# Designing a minibinder against tellurite resistance protein TerB

The target was the tellurite resistance protein TerB from Piscirickettsiaceae, possibly a single domain of it. The site was a mostly helical surface where hydrophobic side chains lay among arginines and glutamates.

Target sequence: MDAHRPNRHRGCYFLFVDNLRPDQQQALFDLAVQLAGADGTFSAEEKRYLNAYMAHFGIEADFSRAEQRSLEELAEAFDTPESRVIALQQLIRLGYKDGHFSEEERERVLALAQKLGLNDPEFILRVERWVRTLFDWFWEGEQMIEEAAQAKRC

Starting binder, 70 residues: RRRKMSLEELKRKYRYMSYAFDDLKRLGLDMDDNSEEEIVDGLKEKYPLISRRVLVMLYRIFKEAEEEER

Predicted complex (target, then binder):
Amino acid sequence: MDAHRPNRHRGCYFLFVDNLRPDQQQALFDLAVQLAGADGTFSAEEKRYLNAYMAHFGIEADFSRAEQRSLEELAEAFDTPESRVIALQQLIRLGYKDGHFSEEERERVLALAQKLGLNDPEFILRVERWVRTLFDWFWEGEQMIEEAAQAKRC
Amino acid sequence: RRRKMSLEELKRKYRYMSYAFDDLKRLGLDMDDNSEEEIVDGLKEKYPLISRRVLVMLYRIFKEAEEEER
């Protein structure tokens, strides 16, 4: 079953994103498109995340425009300390969906962190640790449900 | 002359690095029982965004402070 395990720890995709202004929500979507497309294709989970984001926030897909916006322009949309943290949190979560960061994804996330003034290694580690804890928390909850379902089949 | 930080000072300054070492201990990767390479590889696997160079630097600072507190 390990090879076919769905990635169910994605259940709270948009934590804190409702706190962003609509223009910031659009900028975050465009950043997510750039990160997901860094290796030239979207994974199934990346497509699911982006589609859910568009539906939840009423964003129309314009992947060409998303790809054309510079990192500097996108980072400037996050003009408060809390919006900068939310942006970085969400992009790091997106990268963890695949279980690995490619070198291109890592470079993009770190470049964004620098533009946002959040590139302190201690802070990056704080966010990474928070993301992993969230992932593990959801995974453990799913295991409890699966174990209960298996026990009742008898 | 520059004063070395105590382990408690390091844990306050590098709180999340300290937590990352604790996370590895729970997985059976303890600084006392494992090589630098083993610990740093474990850190890099769990926390891919932090450069290996930074992880090695922080590992050595923490390791030295732990040894001085024995």

All structures were models, and changes in binding were judged by computation, with nothing measured at the bench.

In the starting model, the binder's helix 2 lay along target Glu122, Leu125, Arg126 and Arg129. The binder loop from Tyr47 to Ile50, between helices 3 and 4, covered a neighbouring hydrophobic patch. Each candidate was compared with the parent sequence, meaning the best design up to that point.

## Helix 2 and the binder loop

The first candidate, M17R with P48M, ranked far lower than the parent sequence. Binder Met17 had rested on target Leu125, and Pro48 on target Tyr96 and Phe101. The model could not place the mutant reliably, so its contacts were unknown. A charge beside Leu125 or a loop loosened by losing proline could have been responsible.

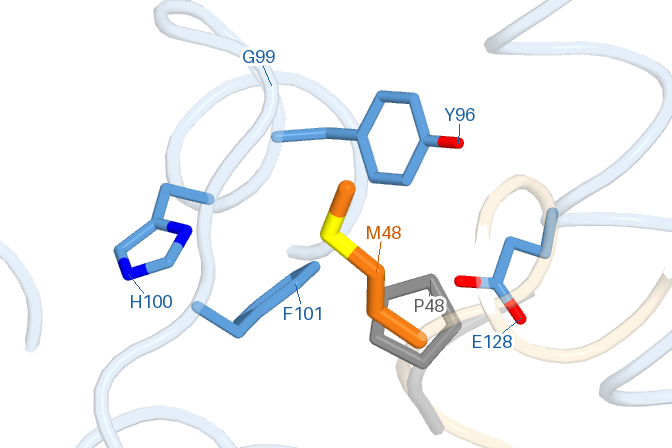
P48M near target Tyr96, Phe101 and Glu128, with the old side chain in gray, the new one in orange and target residues in blue. Each close-up shows one of several predicted models, with close polar atoms joined by dashes; the text goes by what most predictions agree on, which may be fewer bonds.

Y14L with Y16F was predicted to weaken binding greatly. Binder Tyr14 had touched target Glu122, while Tyr16 had lain across Glu122, Leu125 and Arg126 and hydrogen-bonded to that arginine. Both mutations removed a hydroxyl from this polar area, and no dependable binding mode emerged.

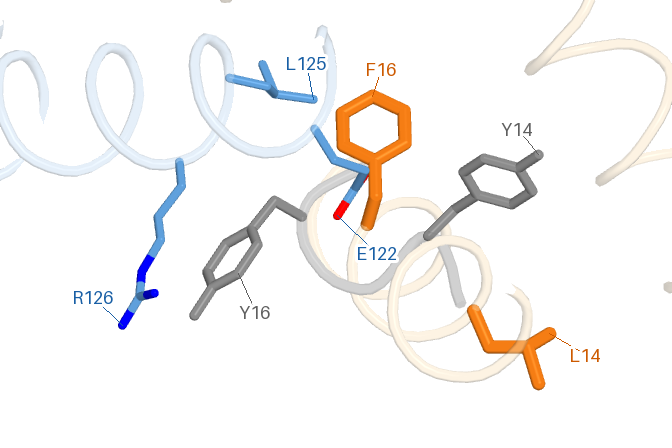
Y14L and Y16F, laid onto the earlier design's pose, beside target Glu122, Leu125 and Arg126.

A candidate carrying Y16M and P48T ranked lower. Binder Met16 kept the tyrosine's packing but not its hydrogen bond to target Arg126. Thr48 traded contact with target Tyr96 and Phe101 for hydrogen bonds to Glu128. Elsewhere, binder Tyr47 gained a hydrogen bond to target Arg129, while Tyr19 lost contact with that arginine and Lys46 lost its backbone bond to Tyr96. The new polar contacts apparently did not cover the losses.

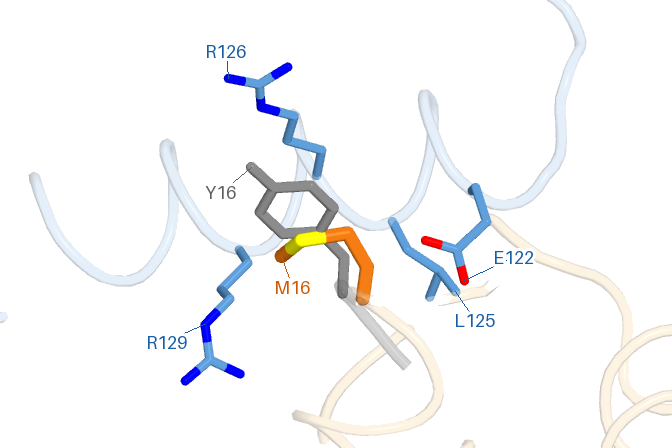
Y16M with target Glu122, Leu125, Arg126 and Arg129.

## The pocket near Phe101 and the surrounding helices

Combining P48N and L49F was predicted to weaken binding. Binder Leu49 had occupied a pocket lined by target Ile92, Phe101, Arg106, Val109, Ile124 and Glu128. Phenylalanine reached Leu110 but lost Ile92, suggesting that a flat ring fitted differently from a branched chain. Asn48 made a backbone hydrogen bond to target Glu128 and, like threonine, gave up the proline's aromatic neighbours.

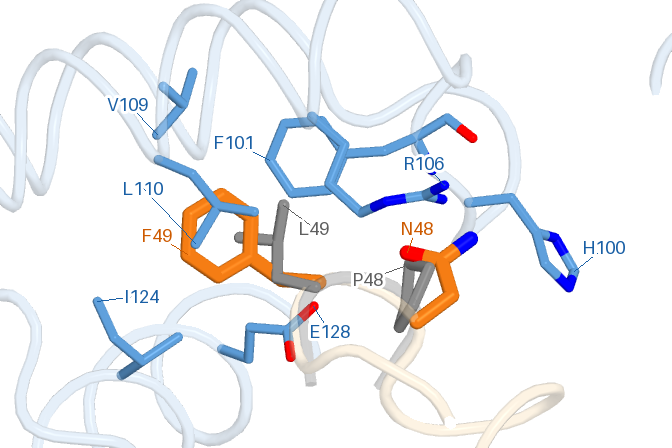
P48N and L49F among target Phe101, Arg106, Val109, Leu110, Ile124 and Glu128.

With R15E and Y16F, the candidate ranked far lower and had no trustworthy placement. Binder Arg15 had hydrogen-bonded to target Glu122 through the backbone. Glutamate could in principle keep that bond, but would bring a negative charge near an acidic residue. Phe16 again lacked the hydroxyl for target Arg126.

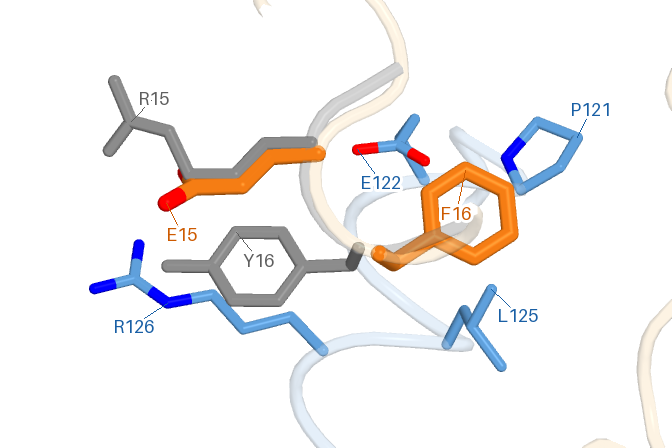
R15E and Y16F, superimposed on the earlier design's pose, near target Pro121, Glu122, Leu125 and Arg126.

K46Y together with V54A ranked lower. Tyrosine at binder position 46 removed a positive charge beside target Arg132 and still leaned on it, but the backbone hydrogen bond to that arginine disappeared. Ala54 no longer held the contact that valine had made with target Pro121. These losses may have outweighed any relief from repulsion.

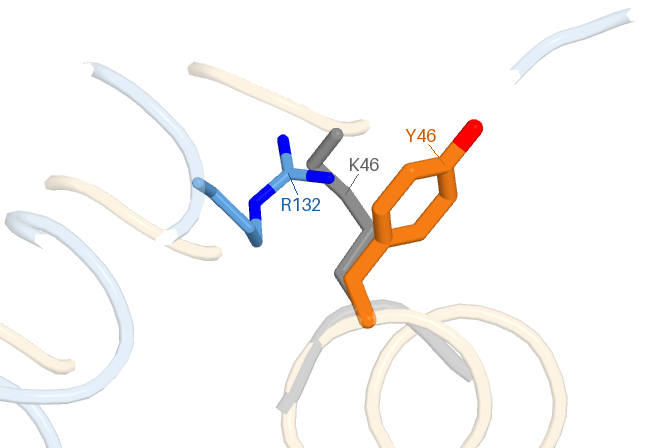
K46Y next to target Arg132.

The pair K44W and L49W was predicted to weaken binding sharply, and the complex could not be modelled with confidence. Replacing binder Lys44 removed a positive charge near target Arg106, which might have been expected to help. However, tryptophan may have been too bulky there or in the pocket that had held Leu49.

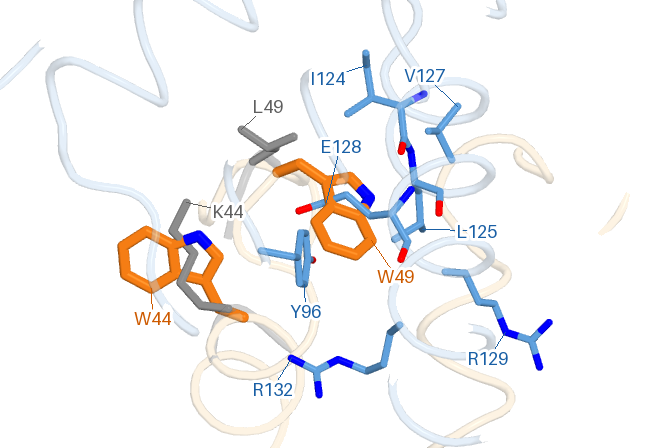
K44W and L49W, laid onto the earlier design's pose, with target Tyr96, Ile124, Leu125, Glu128 and Arg132.

## The surface from Pro121 to Arg129

M17F with I50V ranked higher. Binder Phe17 kept methionine's contact with target Leu125 and its backbone bond to Glu122, and also spread over Pro121 and Glu122. The smaller Val50 let go of target Pro121 but stayed against Ile124 and Leu125. Binder Tyr47 gained contact with target Arg132, while Tyr14 drew back from Glu122. The two side chains may have shared the hydrophobic surface more comfortably, though neither mutation was tested alone. Both were carried forward in the new parent sequence.

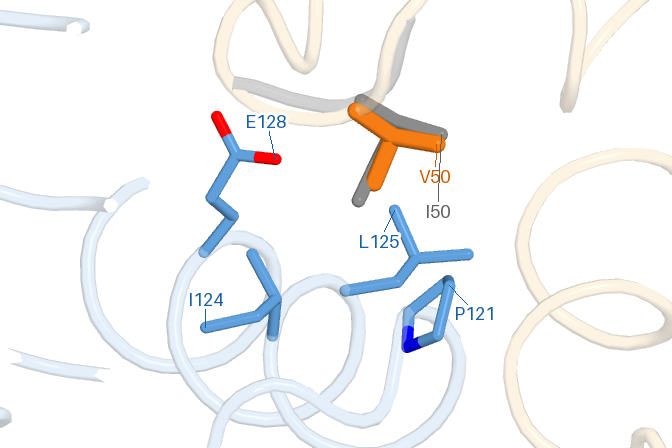
I50V against target Pro121, Ile124, Leu125 and Glu128.

Y16H and Y19R together were predicted to weaken binding. Binder His16 still touched target Glu122 and Arg126, but the shorter ring made no hydrogen bond to the arginine. Arg19 lay against target Arg129 as tyrosine had, now placing two positive charges side by side. Either change could have been costly.

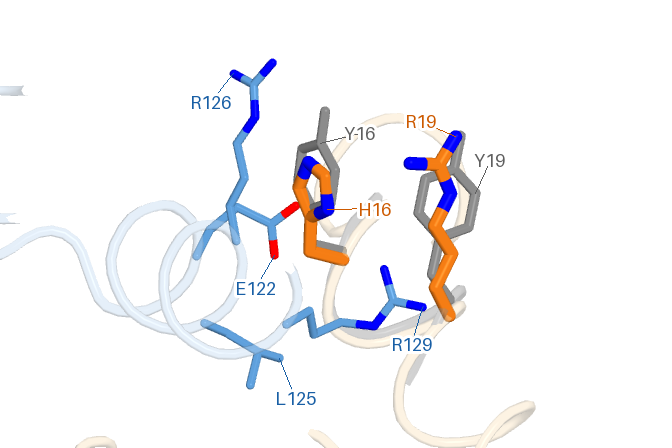
Y16H and Y19R facing target Glu122, Leu125, Arg126 and Arg129.

The candidate with Y19E and V50I ranked lower. Binder Glu19 replaced packing against target Arg129 with a salt bridge, and Ile50 regained target Pro121. Binder Leu49 also reached Leu110, although Tyr47 lost Arg132. These contacts did not clearly explain the drop. An exposed salt bridge may have been worth less than nonpolar cover, or valine may have fitted better.

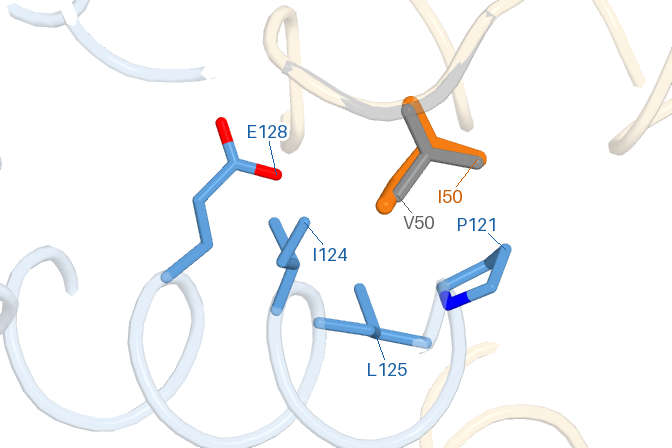
V50I beside target Pro121, Ile124, Leu125 and Glu128.

## The edges near Arg132 and Glu122

F17M with K46R ranked about level with the parent sequence, which was kept. Binder Met17 lost the ring's packing against target Pro121 and Glu122, and Tyr14 returned to Glu122. Arg46 added a salt bridge to target Asp136, along with packing and a backbone bond to Arg132, whose positive charge remained nearby. Gains and losses may have cancelled, or each may have been small.

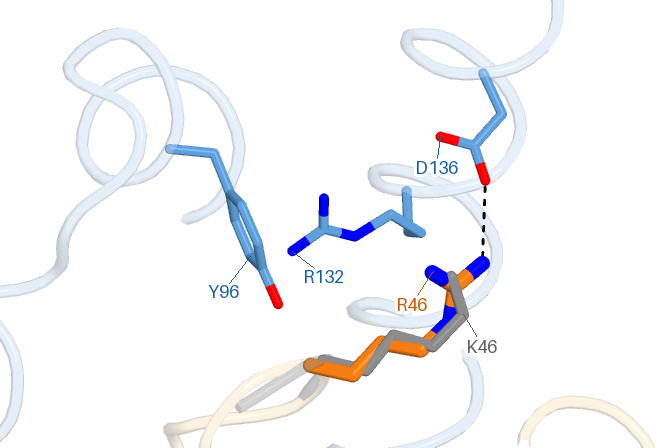
K46R with target Tyr96, Arg132 and Asp136.

Y14R plus Y16F ranked far lower, with no reliable model of the complex. Binder Tyr14 had only grazed target Glu122 in this parent sequence, whereas Tyr16 had still hydrogen-bonded to Arg126. Three different partners had now accompanied Y16F in a large drop, which cast suspicion on that mutation. The missing bond was probably not the whole explanation, since candidates with Met16 or His16 also lacked it and fell less far.

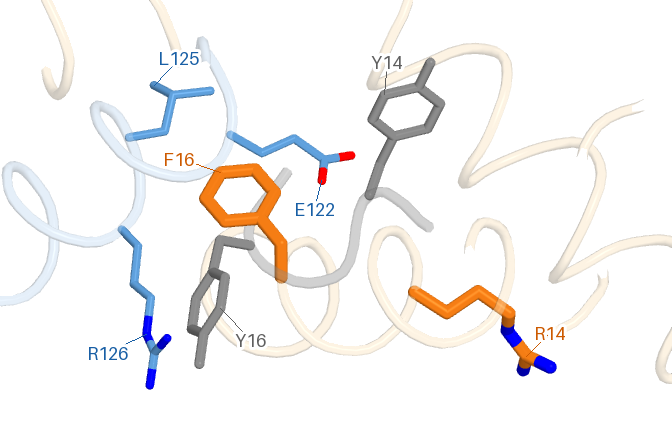
Y14R and Y16F near target Glu122, Leu125 and Arg126.

## The loop and the helices flanking it

Introducing E45A and L49N was predicted to weaken binding severely and left the binder's position uncertain. Binder Glu45 had only brushed target Gly99 and Arg132. Leu49 had filled the pocket, with backbone bonds to target Arg106 and Glu128. Burying a polar amide among Ile92, Val109 and Ile124 seemed the likelier problem.

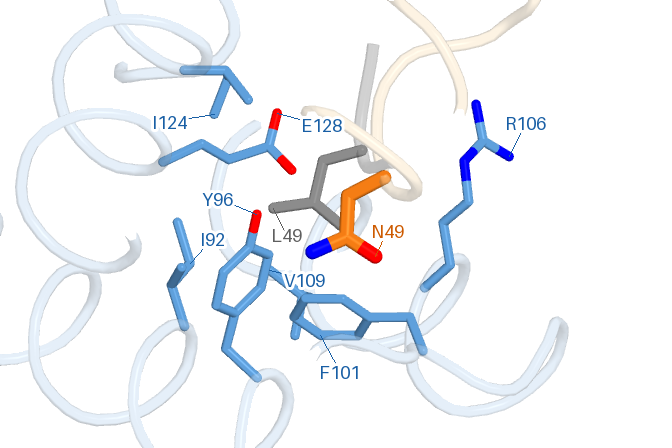
L49N, set onto the earlier design's pose, among target Ile92, Phe101, Val109 and Ile124.

For F17M with K46M, predicted binding was essentially unchanged, and the parent sequence stayed. Binder Met17 again kept target Leu125 without reaching Pro121. Met46 preserved the backbone bond to target Tyr96 and removed the charge beside Arg132. Since arginine and methionine gave similar results alongside F17M, charge at position 46 appeared to matter little.

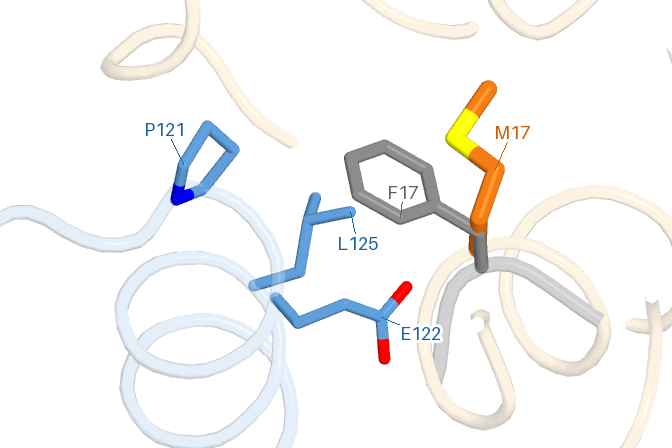
F17M over target Pro121, Glu122 and Leu125.

The Y14A and P48V candidate ranked far lower, and the model found no convincing way to dock it. Binder Tyr14 had contributed little direct contact, but Pro48 had nestled against target Tyr96 and Phe101 and made a backbone bond to Arg106. Valine is also nonpolar, so proline's ring shape and backbone restraint may have been what was missed.

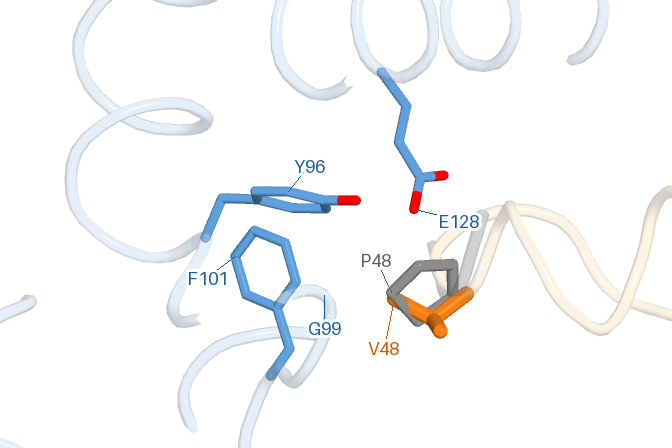
P48V near target Tyr96, Gly99, Phe101 and Glu128.

Y16R combined with V50Y was predicted to weaken binding greatly, again without a dependable placement. Arginine at binder position 16 would have faced the like-charged target Arg126, tyrosine's former hydrogen-bond partner. Tyr50 would have needed far more room than valine against target Ile124 and Leu125. Repulsion and crowding were both plausible.

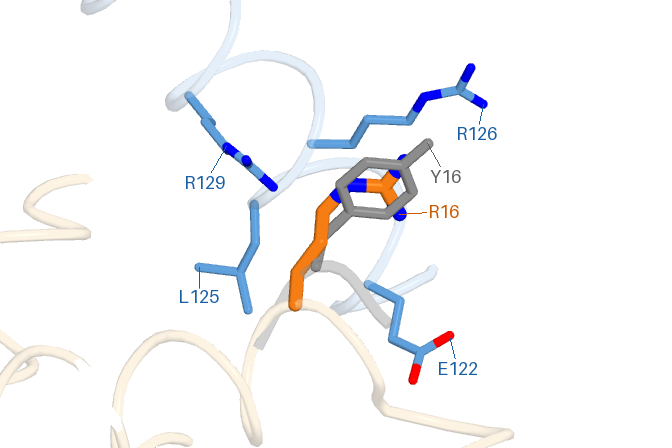
Y16R beside target Glu122, Leu125, Arg126 and Arg129.

A candidate with Y19L and L55F ranked higher. Binder Leu19 kept tyrosine's contact with target Arg129, whose long hydrocarbon stem can accommodate a nonpolar neighbour. Leu55 had made no lasting contact with the target, but Phe55 reached Leu125. Binder Ala20 also met Leu125 and Leu49 reached Leu110, while Phe17 lost its backbone bond to Glu122. Fuller hydrophobic burial probably explained the gain, though the mutations could not be credited separately. Both were kept.

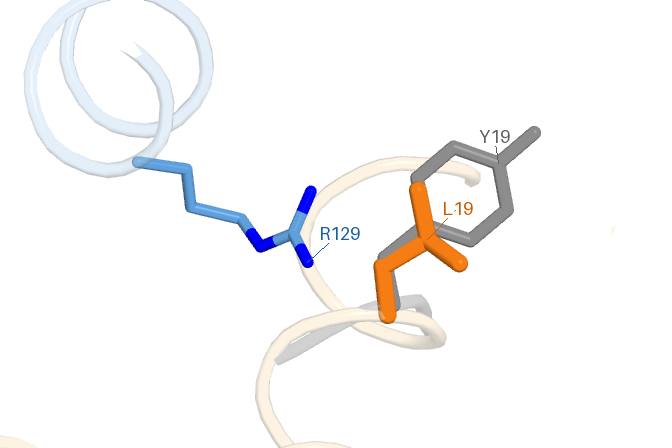
Y19L alongside target Arg129.

## The interface as a whole

The best design carried M17F, Y19L, I50V and L55F. It ranked far higher than the starting binder, and its interface was predicted with confidence.

Final sequence: RRRKMSLEELKRKYRYFSLAFDDLKRLGLDMDDNSEEEIVDGLKEKYPLVSRRVFVMLYRIFKEAEEEER

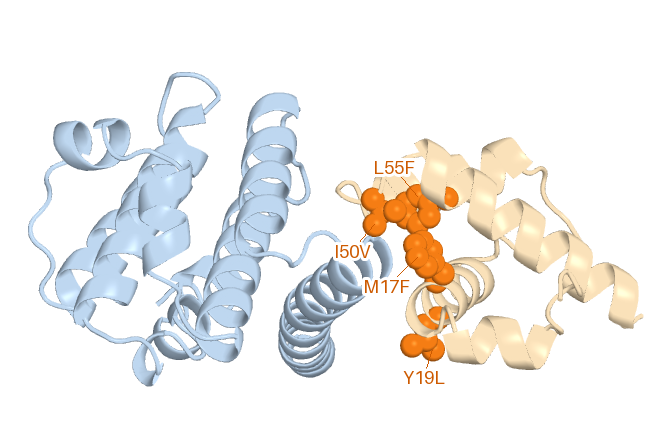
The whole final complex, with the target in pale blue, the binder in pale orange and side chains that differ from the start as orange spheres.

Because mutations came in pairs, the preferences at individual positions remained inferences. The predictions favored a binder with leucine at 49 in the target pocket around Ile92, Val109 and Ile124, proline at 48 against Tyr96 and Phe101, and tyrosine at 16 hydrogen-bonded to Arg126. Every candidate that replaced one of these ranked lower.

They also favored nonpolar cover over target Pro121, Ile124 and Leu125, from binder Phe17 or Met17, a compact Val50, Val54 and Phe55. Target Arg129 was best served by a nonpolar residue at binder position 19, with Tyr47 alongside and Asp23 providing a salt bridge, though the latter two were never varied. Position 46 appeared to tolerate lysine, arginine or methionine.

The predictions argued against aromatic or polar residues at binder position 49, a large ring at 50, arginine at 16 or 17, and either charge at 19. Trading hydrophobic contact for extra hydrogen bonds or salt bridges brought no predicted gain on this surface.